Engineer: The target is methylated-DNA--[protein]-cysteine S-methyltransferase from Sutterella.

Target sequence: MPLILSLKKAAAAGISLRFIHVPLGEGLPLALRCWMLTADADGILGLSSVYSQGCMADEAAGTLLASQPKPASAAGEAYLAAAADRLHAWWAGDGSALNDADKLFSKQLPGTDFEKSVWAAARRVQPGSCASYGDIAGVIGVPRGAQAVGNALRRNPVLLMTPCHRVLPASAA

Starting binder: SIDEAIEKVKEDPNLPEEVKEQLLEALRRLKKKPKKEQARVKYRVLSLVQAVMTQFGGSPPFPPD

Predicted starting complex, target first:
């Protein structure tokens, strides 16, 4: 069983999953190109690499892609499809495809008010640009909060669609 | 740069060794691609690598192109 997440527990909680093939980078390891989307009936709950699920081998990643879990709800399935469409467009070269992707996010998405403020500010950082932790702290009104911003970014539940990779510590900015 | 990304992955104390090896292999294969192909996919591949590092409580991100 290549997943840390229990499929039975997810289904019981109304959480649907979809494993997405990244058609980018022919010849790169398949496990890097296999990502897990999760959703409830209210929207997207997460996007993570299968590496976080203990899937390290291309054969295991291929099995996940070939044998999709049954959706827990029609609404969840619709959110997974919409998010997948945006991700595929982004991977095909549409730099704006993930703009406003937070419209798909579930209001059940975990996070403190502070964390959500950080993630919302990060989403405003445009493709090809970057911001410092201090920049984000300033924008959200906590000018001495750079360390707390960094901590919030590391807890990002929806990787890529909330682009924490565009926010850098001051020493790297 | 791809070289900066390689060094950041090598230095990351939070990545499991097997994940580190996978990321380094991906970056090395990217670096061997023709320069036009590199330019076309580099940002998105680096974004995937950085996102994986974040999942493991990772190092600060390296700058995007």
């Amino acid at each position: 069983m290549p997943l840390i997440l229990s499929l039975k527990k997810a289904a019981a909680a109304g959480i649907s999953l979809r494993f997405i093939h990244v058609p980018l980078g022919e010849g790169l390891p398949l496990a890097l190109r296999c990502w897990m989307l999760t959703a409830d009936a209210d929207g997207i709950l997460g996007l993570s690499s299968v590496y976080s699920q203990g899937c390290m081998a291309d054969e295991a990643a291929g099995t996940l892609l070939a044998s999709q879990p049954k959706p827990a709800s029609a609404a969840g399935e619709a959110y997974l499809a919409a998010a997948a469409d945006r991700l595929h467009a982004w991977w095909a070269g549409d730099g704006s495809a993930l703009n406003d992707a937070d419209k798909l996010f579930s209001k059940q998405l975990p996070g403190t008010d502070f964390e959500k403020s950080v993630w919302a500010a990060a989403r405003r950082v445009q493709p090809g640009s970057c911001a410092s932790y201090g920049d984000i702290a300033g924008v959200i009104g906590v000018p001495r909060g750079a360390q707390a911003v960094g901590n919030a970014l590391r807890r990002n539940p929806v990787l890529l669609m909330t682009p924490c990779h565009r926010v850098l510590p001051a020493s790297a900015a | 740069s791809i070289d900066e990304a390689i060094e950041k992955v090598k230095e990351d104390p939070n990545l499991p060794e097997e994940v580190k090896e996978q990321l380094l292999e991906a970056l090395r294969r990217l670096k061997k691609k023709p320069k036009k192909e590199q330019a076309r996919v580099k940002y998105r591949v680096l974004s995937l690598v950085q996102a994986v590092m974040t999942q493991f409580g990772g190092s600060p991100p390296f700058p995007p192109d």

Analyst: All structures and outcomes here are computed predictions, untested by experiment.

Engineer: What do the binder swaps L48F, A51W and T54W do?

Analyst: The predicted effect is strongly negative. Originally, binder L48 and A51 rest against target W35 and L160, and binder T54 against target L159 and C164. The variant has no reliable placement. Three larger side chains on the binder's third helix may overcrowd that surface.

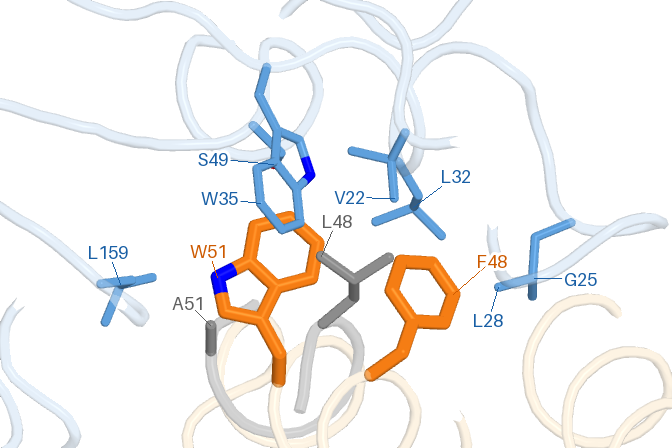
L48F and A51W near target W35 and L159, with old side chains gray, new ones orange and target residues blue. Here and below, any dashes link polar atoms that lie close in one sampled model; the discussion ignores those that don't recur across predictions.

Engineer: And L48F with P60V?

Analyst: That is also heavily disfavored, with no dependable complex. Binder loop residue P60 only grazes target Y133 and P169, so I suspect the ring replacing the well-packed leucine.

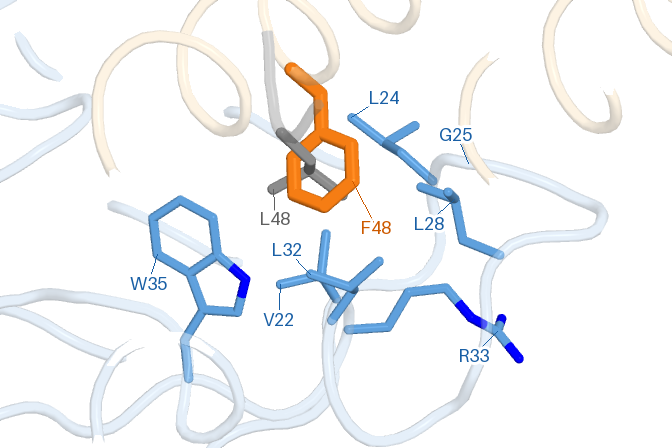
L48F near target V22, L32 and W35.

Engineer: How about A51K, P61S and F62Y?

Analyst: They are expected to hurt badly, and the binder's position becomes uncertain. The two loop residues have little contact to lose, whereas A51K puts a long, charged side chain where alanine meets hydrophobic target W35, L159 and L160, a likely mismatch.

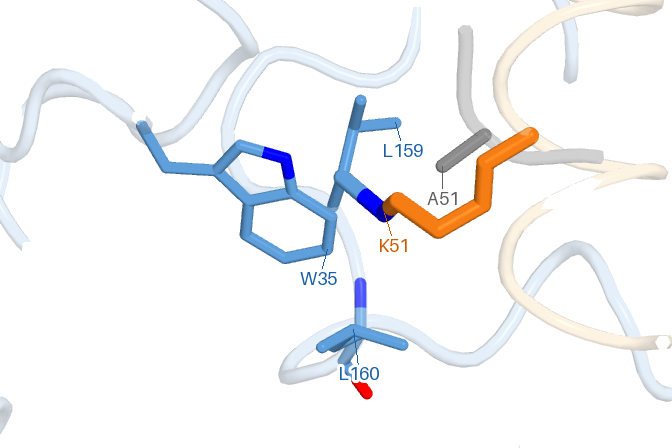
A51K beside target W35, L159 and L160.

Engineer: What about P61S with P63K?

Analyst: This is a better predicted binder and becomes the working design. In the binder's tail, S61 stays peripheral, while K63 trades proline's contact with target L168 for target C130 and A173. Lysine's reach or a more flexible tail could be responsible.

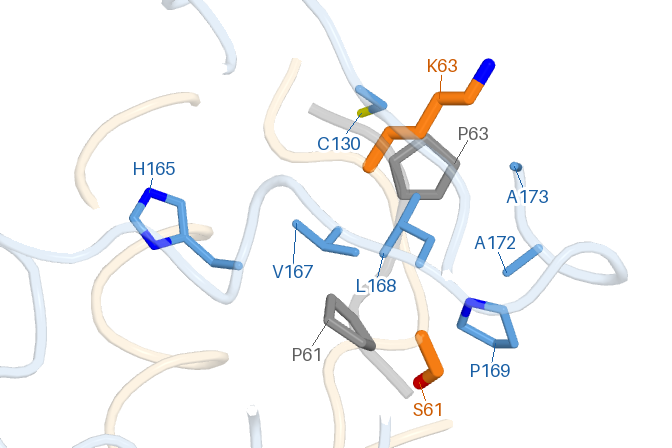
P63K and P61S near target C130, L168 and A173.

Engineer: Then V19M and R29T, in the second helix?

Analyst: The predicted effect is neutral, so neither is kept. Binder position 19 retains target Y51 and exchanges target M56 for A31. The threonine loses arginine's hydrogen bond to the target G27 backbone, but binder Q22 gains one to target A31, perhaps compensating.

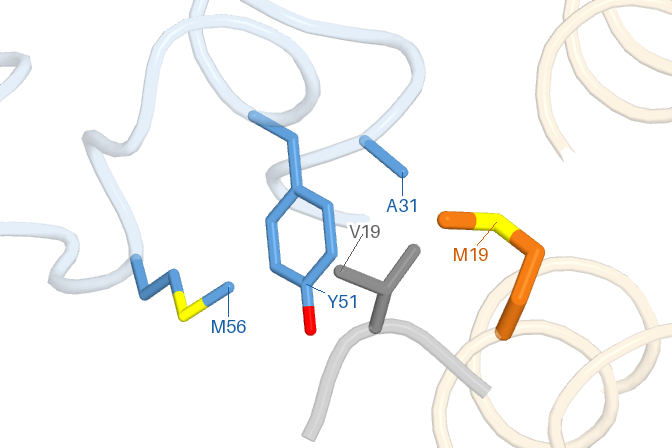
V19M among target A31, Y51 and M56.

Engineer: What happens with K33L and P64V?

Analyst: Predicted binding is about unchanged, and the working design stands. Leucine gives up lysine's hydrogen bond to the target E26 backbone, and binder position 64 remains marginal. Either that bond matters little or new tail contacts with target G128 and A173 offset it.

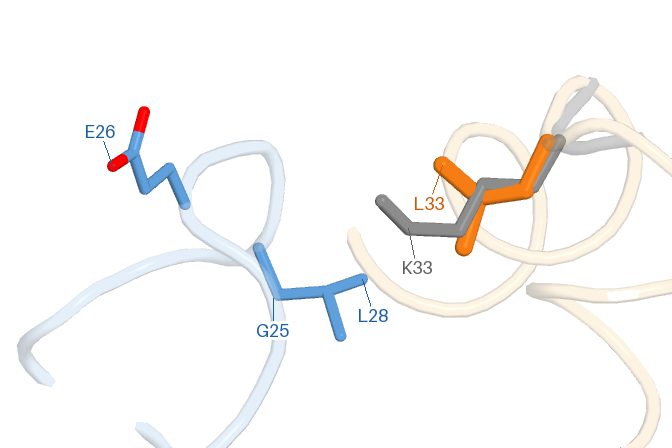
K33L near target E26 and L28.

Engineer: And L48Q with K63P?

Analyst: They are predicted to diminish binding sharply. Binder L48 nestles among target V22, L24, L32, W35 and L160. Glutamine keeps only V22 of those and hydrogen-bonds to target W91. A polar group probably suits this greasy pocket poorly, though K63P also sacrifices packing on target C130 and A173.

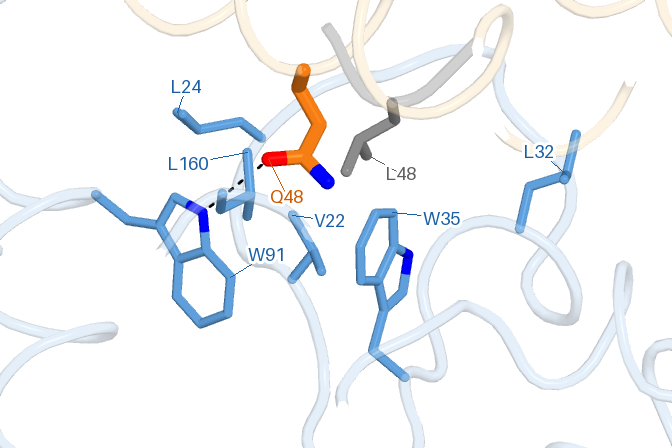
L48Q among target V22, W35, W91 and L160.

Engineer: What do R44P and T54F give?

Analyst: The calculation favors them, and both enter the working design. Binder F54 keeps target R154 and C164, leaves L159, and adds L153 and H165. Binder P44 retains target L24 but loses arginine's backbone hydrogen bonds to target P23 and W91. The ring's broader coverage plausibly drives the gain, although neither swap appears alone.

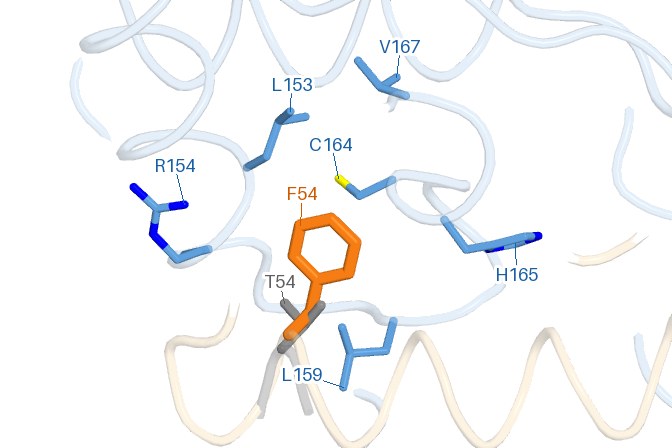
T54F near target L153, R154, C164 and H165.

Engineer: How do E18R, L30A and L48A fare?

Analyst: The variant is a far poorer predicted binder, without a trustworthy placement. Alanine probably cannot fill leucine's space against target V22, L32, W35 and L160. Changing binder E18, which touches target M56, may contribute; binder L30 has hardly any contact.

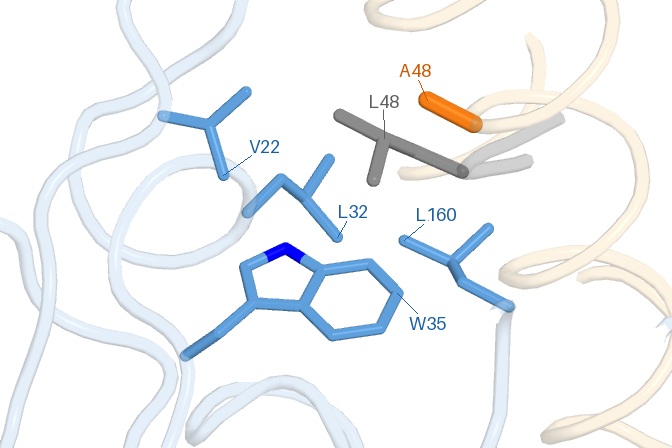
L48A among target V22, L32, W35 and L160.

Engineer: What about K33A, V41A and F54T?

Analyst: The predicted effect is very negative. Neither alanine holds a steady contact, and threonine regains target L159 but loses L153 and H165. Since an earlier variant tolerates losing binder K33, the missing ring seems a likelier cause, though V41A may matter too.

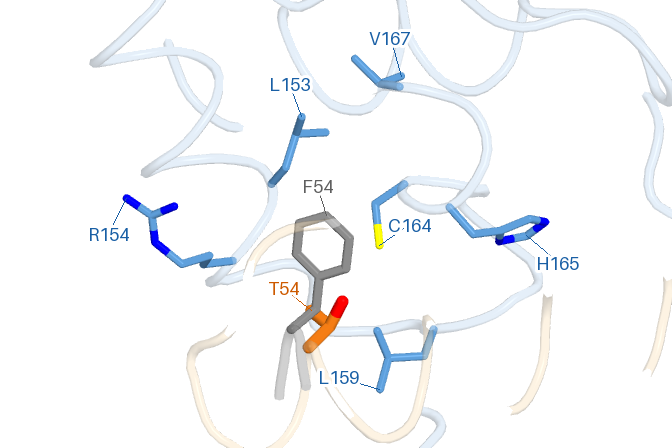
F54T near target L153, L159 and H165.

Engineer: And L48M with S59P?

Analyst: The calculation strongly disfavors the pair. Methionine still occupies the pocket, exchanging target L32 for W91. Proline replaces serine's hydrogen bond to target Y133 with packing and may constrain the binder's loop. The contacts don't settle which swap is costly.

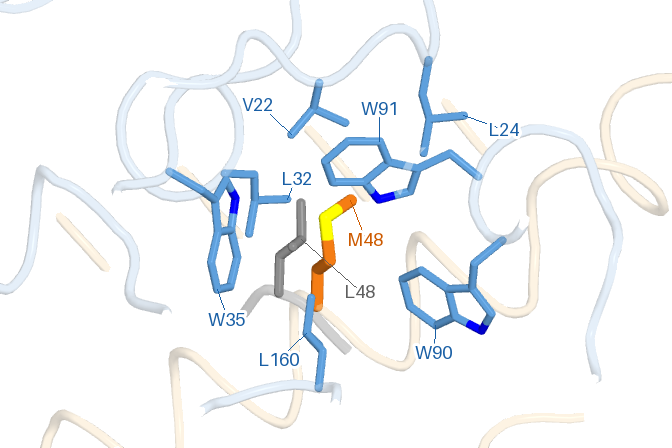
L48M among target L32, W35, W91 and L160.

Engineer: What comes of L30W and V41W?

Analyst: They are expected to hurt considerably. Binder W30 only brushes target L28, as leucine does, while binder W41 gains packing on target L24. However, binder R29 and K33 lose hold of target L28, suggesting the bulky rings disturb their neighbors.

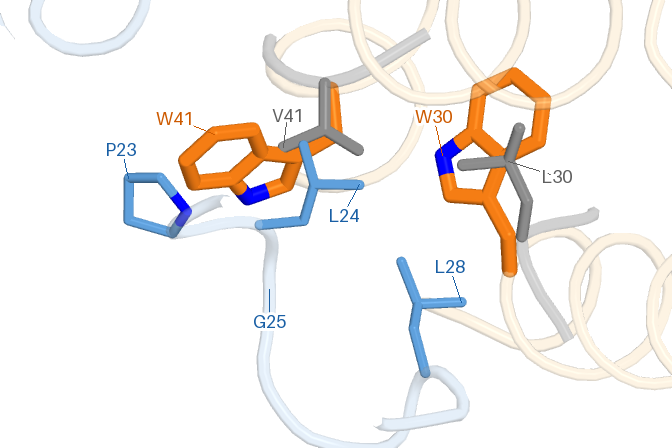
V41W and L30W near target L24 and L28.

Engineer: How about K33A, A51I and F54T?

Analyst: This is a poorer predicted binder. Isoleucine keeps alanine's contacts with target W35 and L160 and adds H165, but binder positions 33 and 54 lose steady contact and the binder shifts. The branched side chain may act as a wedge just as the ring's support disappears.

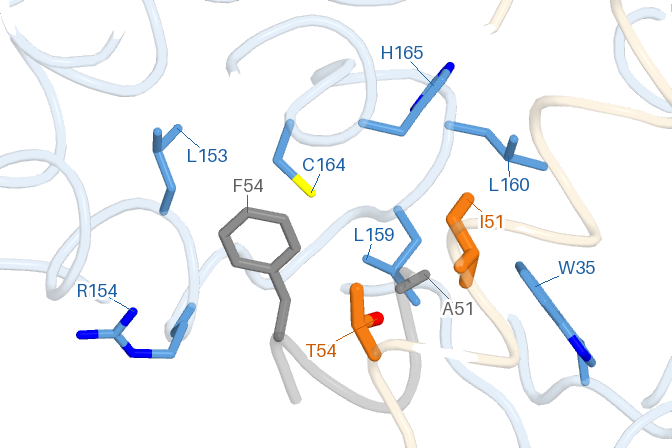
A51I and F54T near target W35, L160 and H165.

Engineer: And Q50L with Q55H?

Analyst: They are predicted to diminish binding greatly, leaving no credible arrangement. Binder Q50 and Q55 hydrogen-bond to the backbones of target H165 and S49, respectively. Leucine's side chain cannot do that, and histidine may lack the necessary geometry.

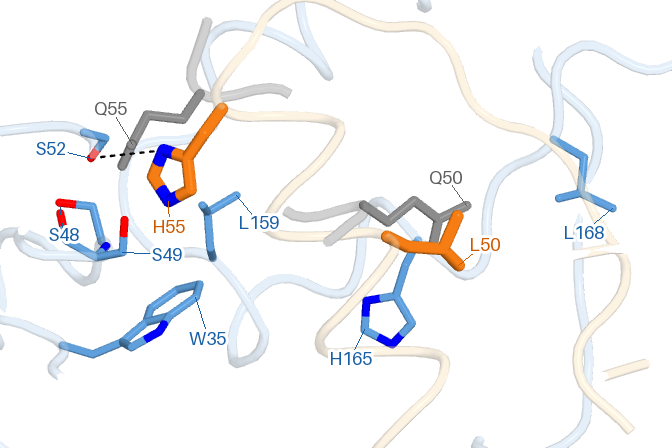
Q55H and Q50L near target S49, S52 and H165.

Engineer: What do L30Y and F54Q do?

Analyst: Their predicted effect is negative. Tyrosine finds no lasting contact, and glutamine replaces the ring's packing with a hydrogen bond to the target L153 backbone. The binder shifts, so that bond seems an inadequate substitute.

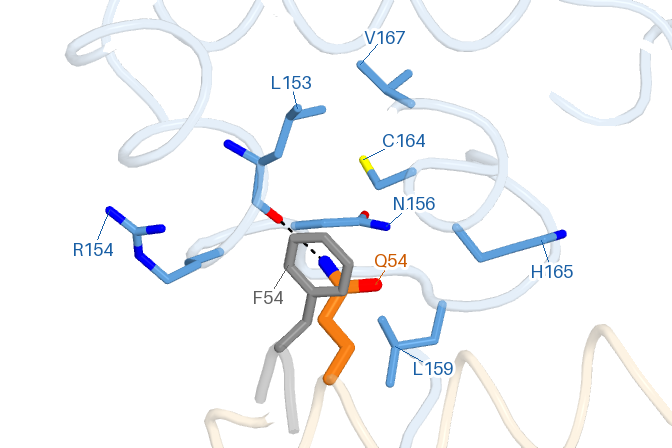
F54Q near target L153, R154 and C164.

Engineer: What about V45I, L48M and Q50F?

Analyst: They are predicted to boost binding, and all join the working design. Binder F50 gives up glutamine's hydrogen bond but spreads across target C164, H165 and L168. Binder M48 keeps target V22, W35 and L160, while binder I45 loses valine's packing on target L28. The new ring is a plausible, unisolated source of the gain. Methionine evidently can fit, which casts suspicion on S59P earlier.

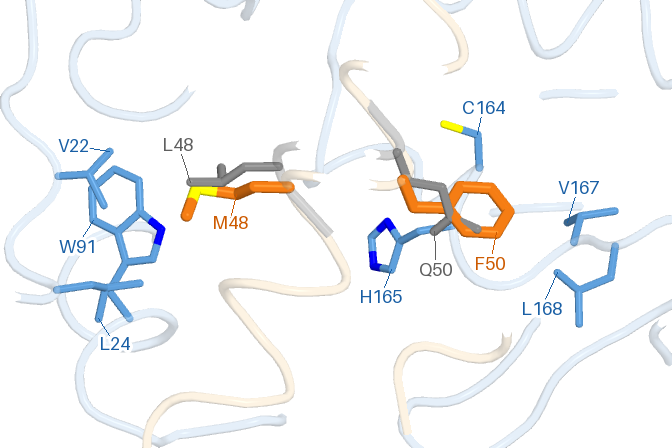
L48M and Q50F near target V22, C164, H165 and L168.

Engineer: And E25N, P44L and M48F?

Analyst: That variant is strongly disfavored and cannot be placed reliably. Binder E25 is peripheral, but binder P44 rests on target L24 and W90, and binder M48 fills the pocket. Phenylalanine there again accompanies a large predicted loss, suggesting it is too wide or rigid.

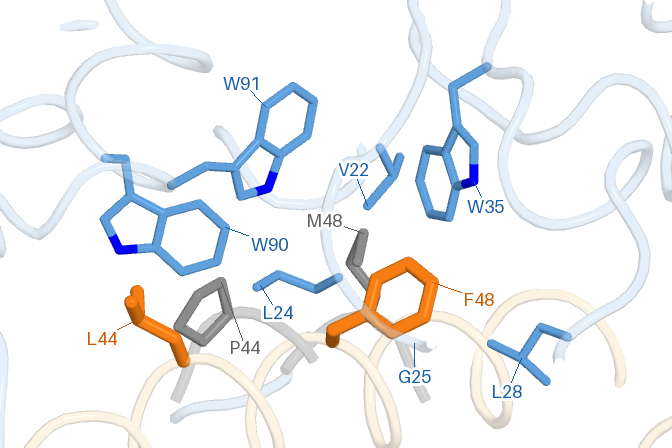
M48F and P44L near target L24, W35 and W90.

Engineer: Which design comes out best, and what does this target want?

Analyst: The best carries R44P, V45I, L48M, Q50F, T54F, P61S and P63K. It is a far better predicted binder than the start, with a confidently modelled interface.

Final binder: SIDEAIEKVKEDPNLPEEVKEQLLEALRRLKKKPKKEQARVKYPILSMVFAVMFQFGGSPSFKPD

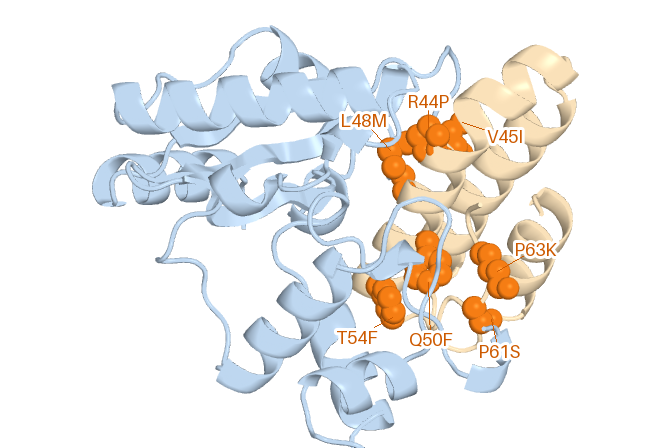
The final complex, with the target pale blue, the binder pale orange and side chains that differ from the start as orange spheres.

Analyst: The predictions favor an interface carried by the binder's third helix, though grouped swaps make each preference an inference. Binder position 48 suits leucine or methionine against target V22, W35 and L160, and position 51 does best as a small alanine. Phenylalanines at binder 50 and 54 cover the patch around target C164, and binder Q55 supplies a hydrogen bond to target S52. On either side, binder Q22 hydrogen-bonds to target Y51, and a tail with S61 and K63 lies along target P169, C130 and A173.

The calculation disfavors variants with aromatic, polar or tiny residues at binder 48, larger ones at 51, proline at 59, or paired tryptophans at 30 and 41, as well as those that give up F54 or Q55.